A minibinder for a Caulobacter winged helix-turn-helix regulator

The surface this binder covers, on a winged helix-turn-helix transcriptional regulator from Caulobacter, runs from a helix end and loop across a pair of strands to another helix. The 74-residue binder meets it mainly with its first and third helices. Nothing here is measured: all structures and outcomes come from computational prediction.

Target: MSISRELATPAAPTETAFPEAAATCPVERAIWIIGGRWKLLVIRALMLGGPQRYNDILRAIPQISAKELTRNLRELETAGLVAREAADPADRLAYGLTDLGASLHPAFKLLGEFGQALARPRAAASTGERD

Starting binder: MSEPFRDKRELGAIISRLRKAQREGDIPAFESNLRAFERALERFKEKFGDSPSYQVFKENLEILRRDLERMRNQ

A model of the two together, with the target as the first chain:
Amino acid sequence: MSISRELATPAAPTETAFPEAAATCPVERAIWIIGGRWKLLVIRALMLGGPQRYNDILRAIPQISAKELTRNLRELETAGLVAREAADPADRLAYGLTDLGASLHPAFKLLGEFGQALARPRAAASTGERD
Amino acid sequence: MSEPFRDKRELGAIISRLRKAQREGDIPAFESNLRAFERALERFKEKFGDSPSYQVFKENLEILRRDLERMRNQ
């Protein structure tokens, strides 16, 4: 029996802007912008490697398609979390986090700690995979 | 504070060289590039302050230092 009348937060926007109604809940606002299958993985790849070319990001997330990567980079760029530019006119374009995008770092650190906690064996359990 | 993309790209390029040295087990190359990363990160902090981008690269530095210790202990 679901009690969640979860407020009111239906579809994620298809673009990077979020509705004014969602602006009343900061967590929901964040979910609207960074939620979805791929955006967190793209942000993580840019945190770990710094600015990268398109094909480097594609390799860092082997399960993403090129079409999905292009769309998600565009949405992250419009949201102000990712920027692209060449270092000079002859360089290939690279994508990197803006300061706003980089400000997610503490949240990613906590998500990593949570992921480690999810994988830790309980006291009586035996496991050999984690050190 | 605004973070120039070029300075971030310099740090990223050094990380790429560090990962290559790690895959190859080349400790001298890893150590040399780690010193280069440390110097570049210091310059980044001097130019741009304690920004969110600085904190990301500072965390990368801590990870890379652990990786060096792991490589040395083989």

Each round substitutes binder residues in the baseline, the best design so far.

Q: In round 1, would the Arg9Tyr variant bind the target less well than the baseline?

A: No, it is predicted to bind better, and it becomes the baseline. In the binder's first helix, Arg9 packs on target Pro51 and Ala94, forms a salt bridge with Asp91 and hydrogen-bonds to the Arg92 backbone. Tyrosine gives up both polar links but keeps the packing and adds Ala87. A broad ring seems to suit these small nonpolar residues.

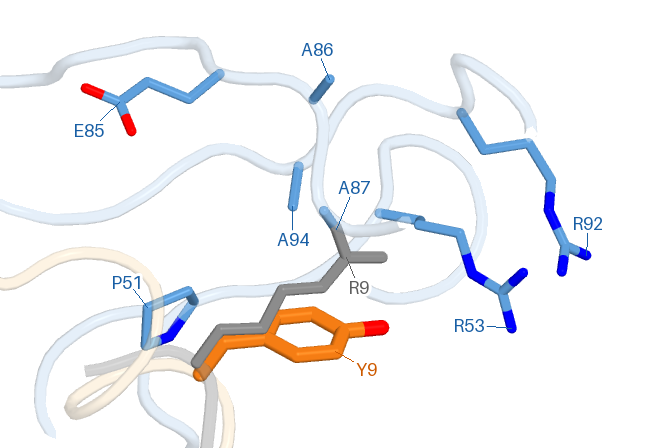
Arg9Tyr near target Pro51, Ala87 and Ala94, with the old side chain gray, the new one orange and target residues blue. Dashes in these pictures mark polar contacts in a single prediction; the text counts only contacts that most of the models share.

Q: Were the binder to carry Tyr9Thr, how would it fare?

A: Likely worse than the baseline, so Tyr9 stays. Threonine only grazes target Pro51 and loses Ala87 and Ala94, probably because it is too short. The binder's Phe5 also loses its packing on target Pro51 and Tyr95.

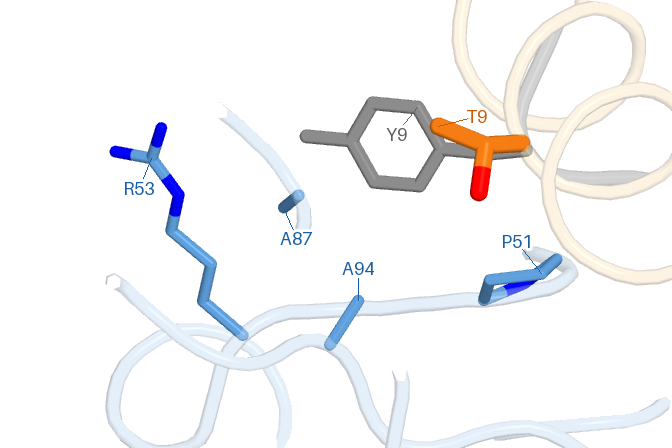
Tyr9Thr beside target Pro51, Ala87 and Ala94.

Q: In which direction does Pro4Lys shift affinity?

A: Upward; affinity likely rises, and Lys4 is carried forward. Pro4, in the first helix, has no lasting contact, whereas lysine forms a salt bridge with target Asp99. That charge pairing plausibly outweighs the packing lost between binder Glu59 and target His105.

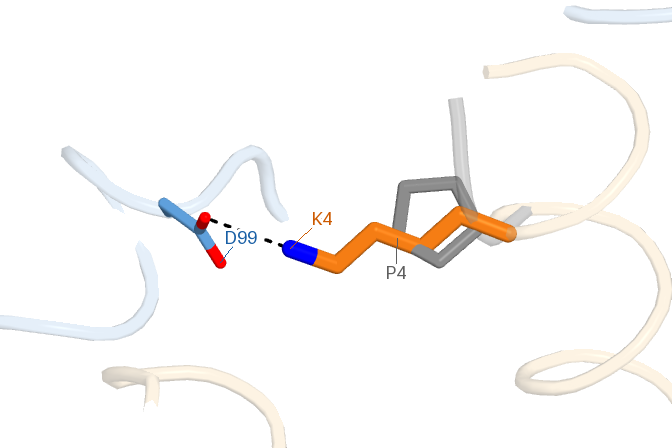
Pro4Lys with target Asp99.

Q: Would adopting Met1Lys, Arg23Lys and Val56Leu together improve the binder?

A: Yes, a predicted improvement, and all three join the baseline. Met1 only brushes target Glu85, while Lys1 makes a backbone-to-backbone hydrogen bond with Ala86. Position 23 has no steady contact either way. In the third helix, Leu56 packs on target Met47, Ala102 and His105, as valine does. Binder Ser2 gains a backbone hydrogen bond to target Glu85, and binder Glu59 trades its salt bridge with Lys109 for a hydrogen bond to His105. No single substitution can take the credit.

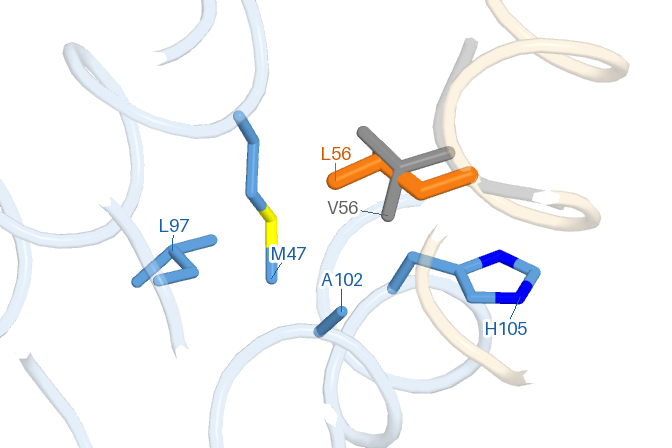
Val56Leu among target Met47, Ala102 and His105.

Q: How do Phe5Ile, Leu56Phe and Glu59Pro together change binding?

A: They are predicted to erode it severely and are dropped. In the baseline, binder Phe5 rests on target Pro51, Ala83, Glu85, Ala94, Tyr95 and Gly96, while Leu56 and Glu59 both meet His105. The variant has no reliable placement, so its contacts are unknown. Proline can disrupt a helix, but this round cannot assign blame.

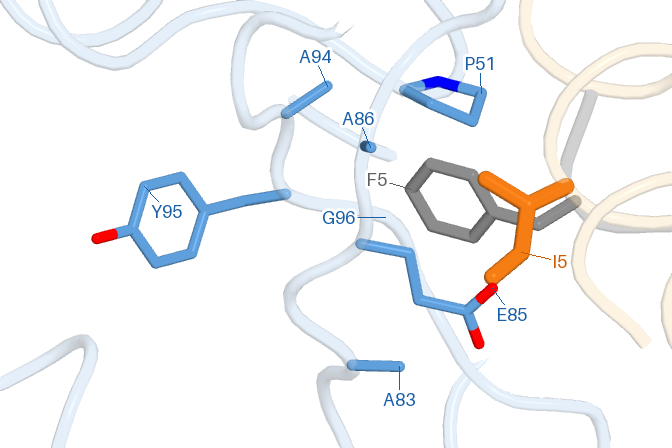
Phe5Ile, laid onto the earlier design's pose, near target Pro51, Glu85 and Ala94.

Q: Would a variant with Pro52Leu, Gln55Thr and Glu59Thr bind less well than the baseline?

A: Yes, far less well by prediction, so it is set aside. All three sit in the third helix. Leu52 keeps proline's contacts with target Asp99 and Ser103 but loses Ala102. Thr55 loses glutamine's faint touch on His105, and Thr59 packs on that histidine instead of hydrogen-bonding to it. Binder Arg6 gains a salt bridge with target Asp88, which evidently cannot compensate. The individual effects are not separable.

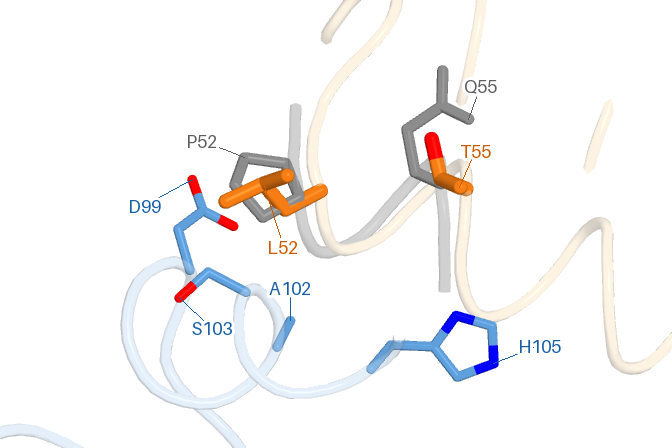
Pro52Leu and Gln55Thr facing target Asp99, Ala102, Ser103 and His105.

Q: How would the binder fare with Tyr9Lys?

A: Likely worse than the baseline, which keeps Tyr9. Lysine packs on target Pro51 and Ala87 and forms a salt bridge with Asp91, but loses Ala94. The binder's Ser2 backbone bond to Glu85 and Phe5 contact with Ala83 also go. As with arginine, a charge pair here seems worth less than the ring's coverage.

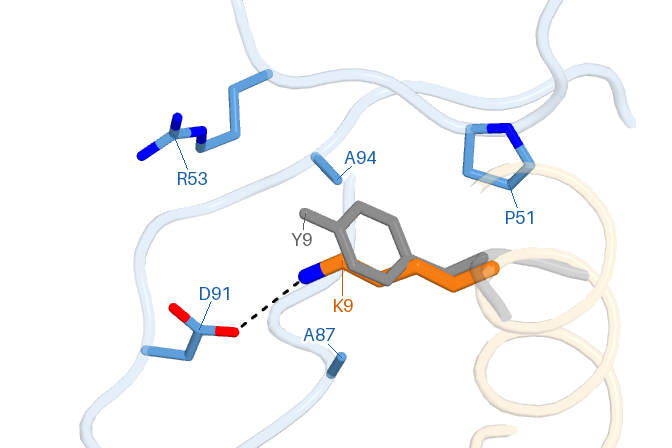
Tyr9Lys near target Pro51, Ala87, Asp91 and Ala94.

Q: Which way does Phe5Tyr move affinity?

A: Downward; affinity likely drops sharply, and Phe5 stays. Tyrosine still packs on target Glu85 and Ala94 but loses Pro51, Ala83, Tyr95 and Gly96. Its only addition is a hydroxyl, which may be hard to accommodate against this largely nonpolar patch.

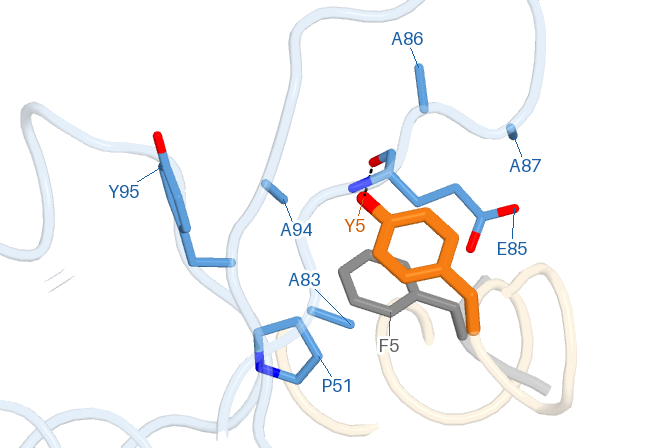
Phe5Tyr beside target Pro51, Ala83, Glu85 and Ala94.

Q: Would switching to Phe5Leu, Ser51Phe and Pro52Lys improve on the baseline?

A: No, it is a large predicted setback, and none is kept. The substitutions replace the ring over the target's strands, a loop serine that grazes target Asp99, and the proline packed on Asp99, Ala102 and Ser103. The variant cannot be placed with confidence, so contacts do not reveal which change matters.

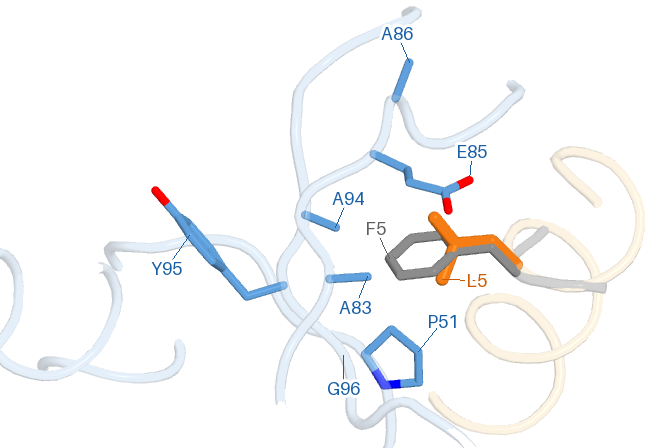
Phe5Leu, laid onto the earlier design's pose, near target Pro51, Ala83 and Ala94.

Q: What does Phe5Ile alone do to binding?

A: It greatly erodes predicted binding and is discarded. Isoleucine packs on target Pro51, Ala83 and Gly96 but loses Ala94 and Tyr95, and meets Glu85 through a backbone hydrogen bond. Binder Arg6 gains a backbone bond and a salt bridge to Glu85, but Ser2 loses its backbone bond there. Binder Lys4 also loses its salt bridge as Glu3 nears the like-charged target Asp99. The branched side chain seems to reseat this end of the binder, and it could by itself account for much of the loss in round 5.

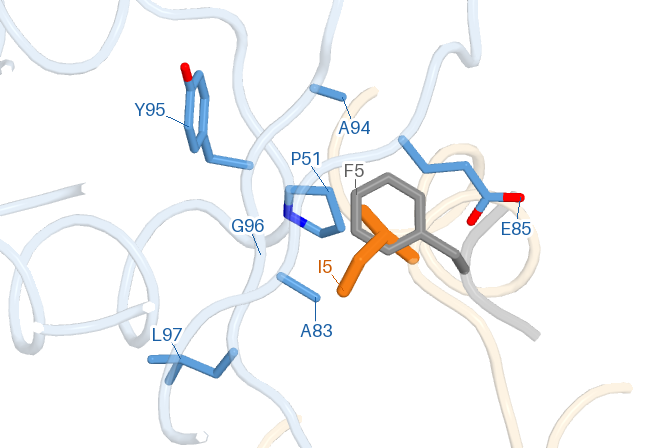
Phe5Ile among target Pro51, Ala83, Glu85 and Gly96.

Q: Would the Lys8Asn variant bind less well than the baseline?

A: Yes, it is expected to bind far less well, so Lys8 remains. From the first helix, lysine packs on target Pro51 and hydrogen-bonds to the Leu97 backbone. Asparagine keeps the packing but appears too short for the bond. Binder Ser2 loses its backbone bond to Glu85, and binder Glu59 switches from target His105 to Lys109.

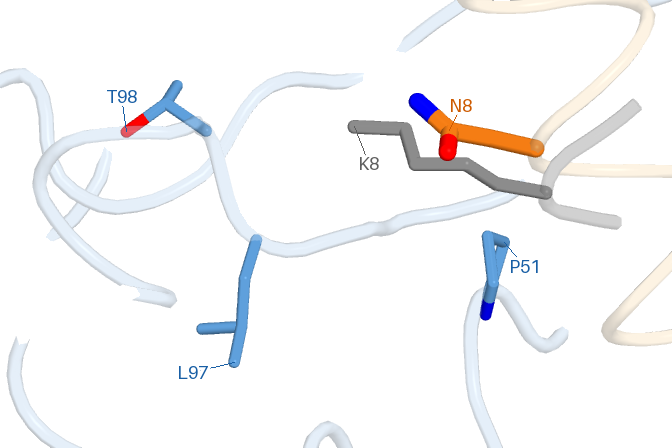
Lys8Asn with target Pro51, Leu97 and Thr98.

Q: Were the binder to carry Asn60Arg, how would it compare?

A: Likely worse than the baseline, and Asn60 is retained. From the third helix, asparagine hydrogen-bonds to the backbone of target Met47, whereas the longer arginine bonds to that of Leu48. Binder Glu59 again trades its His105 hydrogen bond for a salt bridge with Lys109. The shorter amide may fit the spacing better, though these exchanges do not clearly explain the loss.

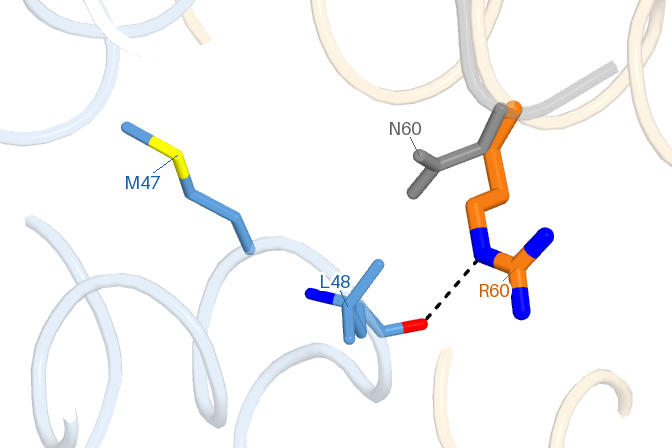
Asn60Arg next to target Met47 and Leu48.

Q: In which direction does Arg6Glu shift affinity?

A: Downward; affinity likely drops, and the baseline stands. Arg6, in the first helix, lies against target Asp88, while glutamate makes no lasting contact. A negative side chain is probably unwelcome beside that aspartate.

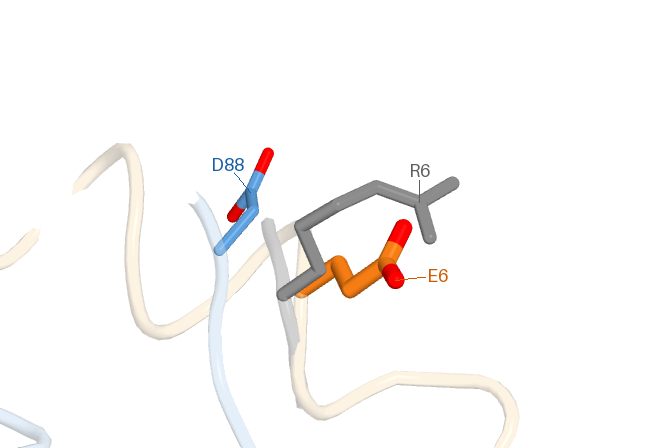
Arg6Glu with target Asp88.

Q: Would taking on Lys8Ile, Ile15Leu and Leu56Lys improve the binder?

A: No, the prediction is a major setback with no dependable pose, and all three are dropped. Isoleucine cannot make Lys8's side-chain hydrogen bond to target Leu97, and Lys56 would bring a charge to the packing site on Met47, Ala102 and His105. Binder Ile15 only skims target Leu48 and Gly49. The first two concerns are plausible causes, but neither is isolated.

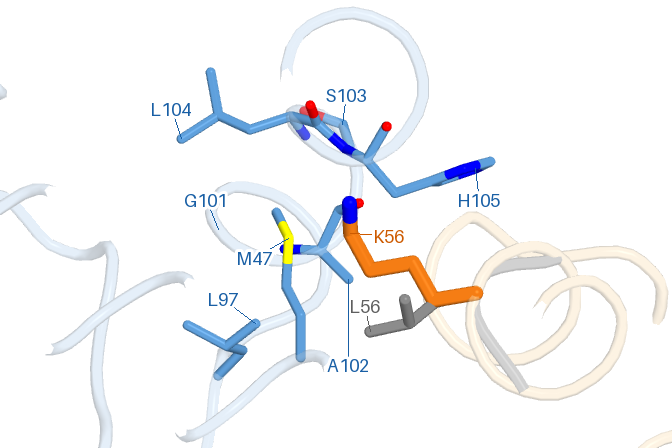
Leu56Lys, laid onto the earlier design's pose, near target Met47, Ala102 and His105.

Q: How does Phe5Met change binding?

A: It erodes predicted binding, so Phe5 stays. Methionine holds target Pro51, Ala83, Glu85 and Gly96 but loses Ala94 and Tyr95. Its flexible chain seems to follow the surface better than isoleucine without covering it as the ring does.

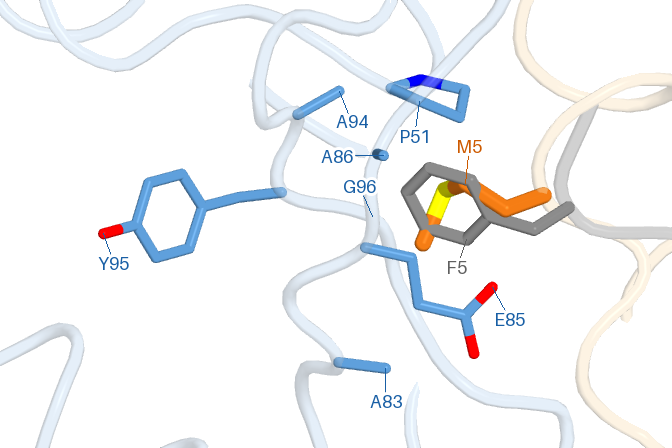
Phe5Met among target Pro51, Ala83, Glu85 and Ala94.

Q: Would the Phe5Trp variant bind less well than the baseline?

A: Yes, less well in the prediction, and it is not kept. Tryptophan preserves phenylalanine's contacts except target Ala94. Binder Tyr9 gains a hydrogen bond to target Asp91, while Ser2 loses its backbone bond to Glu85. Since this larger ring costs less than tyrosine, shape and polarity probably matter more than size alone.

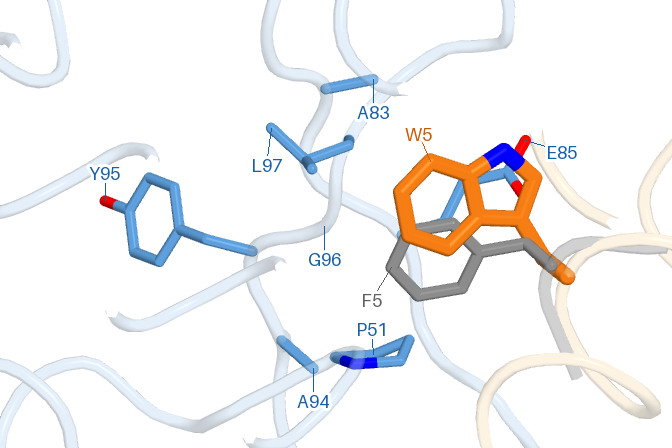
Phe5Trp beside target Pro51, Glu85, Ala94 and Tyr95.

The best design is the baseline from round 4, carrying Met1Lys, Pro4Lys, Arg9Tyr, Arg23Lys and Val56Leu. It is predicted to bind far better than the start, with a confidently modelled interface.

Final binder: KSEKFRDKYELGAIISRLRKAQKEGDIPAFESNLRAFERALERFKEKFGDSPSYQLFKENLEILRRDLERMRNQ

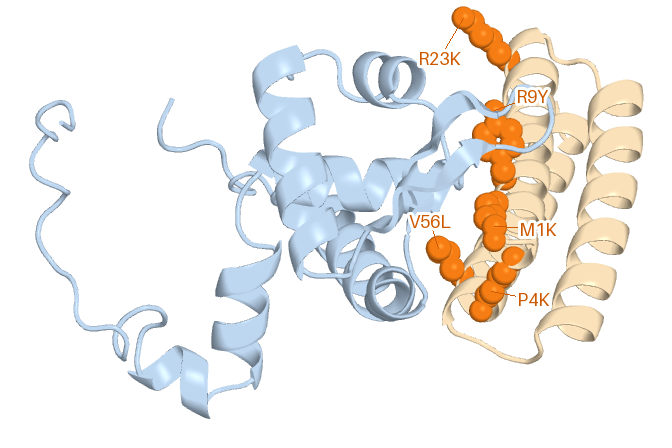
The final complex, with the target pale blue, the binder pale orange and side chains that differ from the start as orange spheres.

On the binder's first helix, the predictions favor phenylalanine at position 5, spread over target Pro51 and the strands, and tyrosine at 9, covering Pro51, Ala87 and Ala94. They favor positive side chains around these rings: Lys4 for target Asp99, Arg6 beside Asp88, and Lys8 reaching the Leu97 backbone. On the third helix, Asn60 is preferred to arginine for bonding to the target backbone. Binder Pro52 packed on target Ala102, Leu56 on Met47 and Glu59 bonded to His105 also carry the interface, though they are changed only in combinations.

The predictions disfavor every tested replacement for Phe5, especially tyrosine and isoleucine, along with short side chains at 8 or 9, an acid at 6, and trading the ring at 9 for a salt bridge.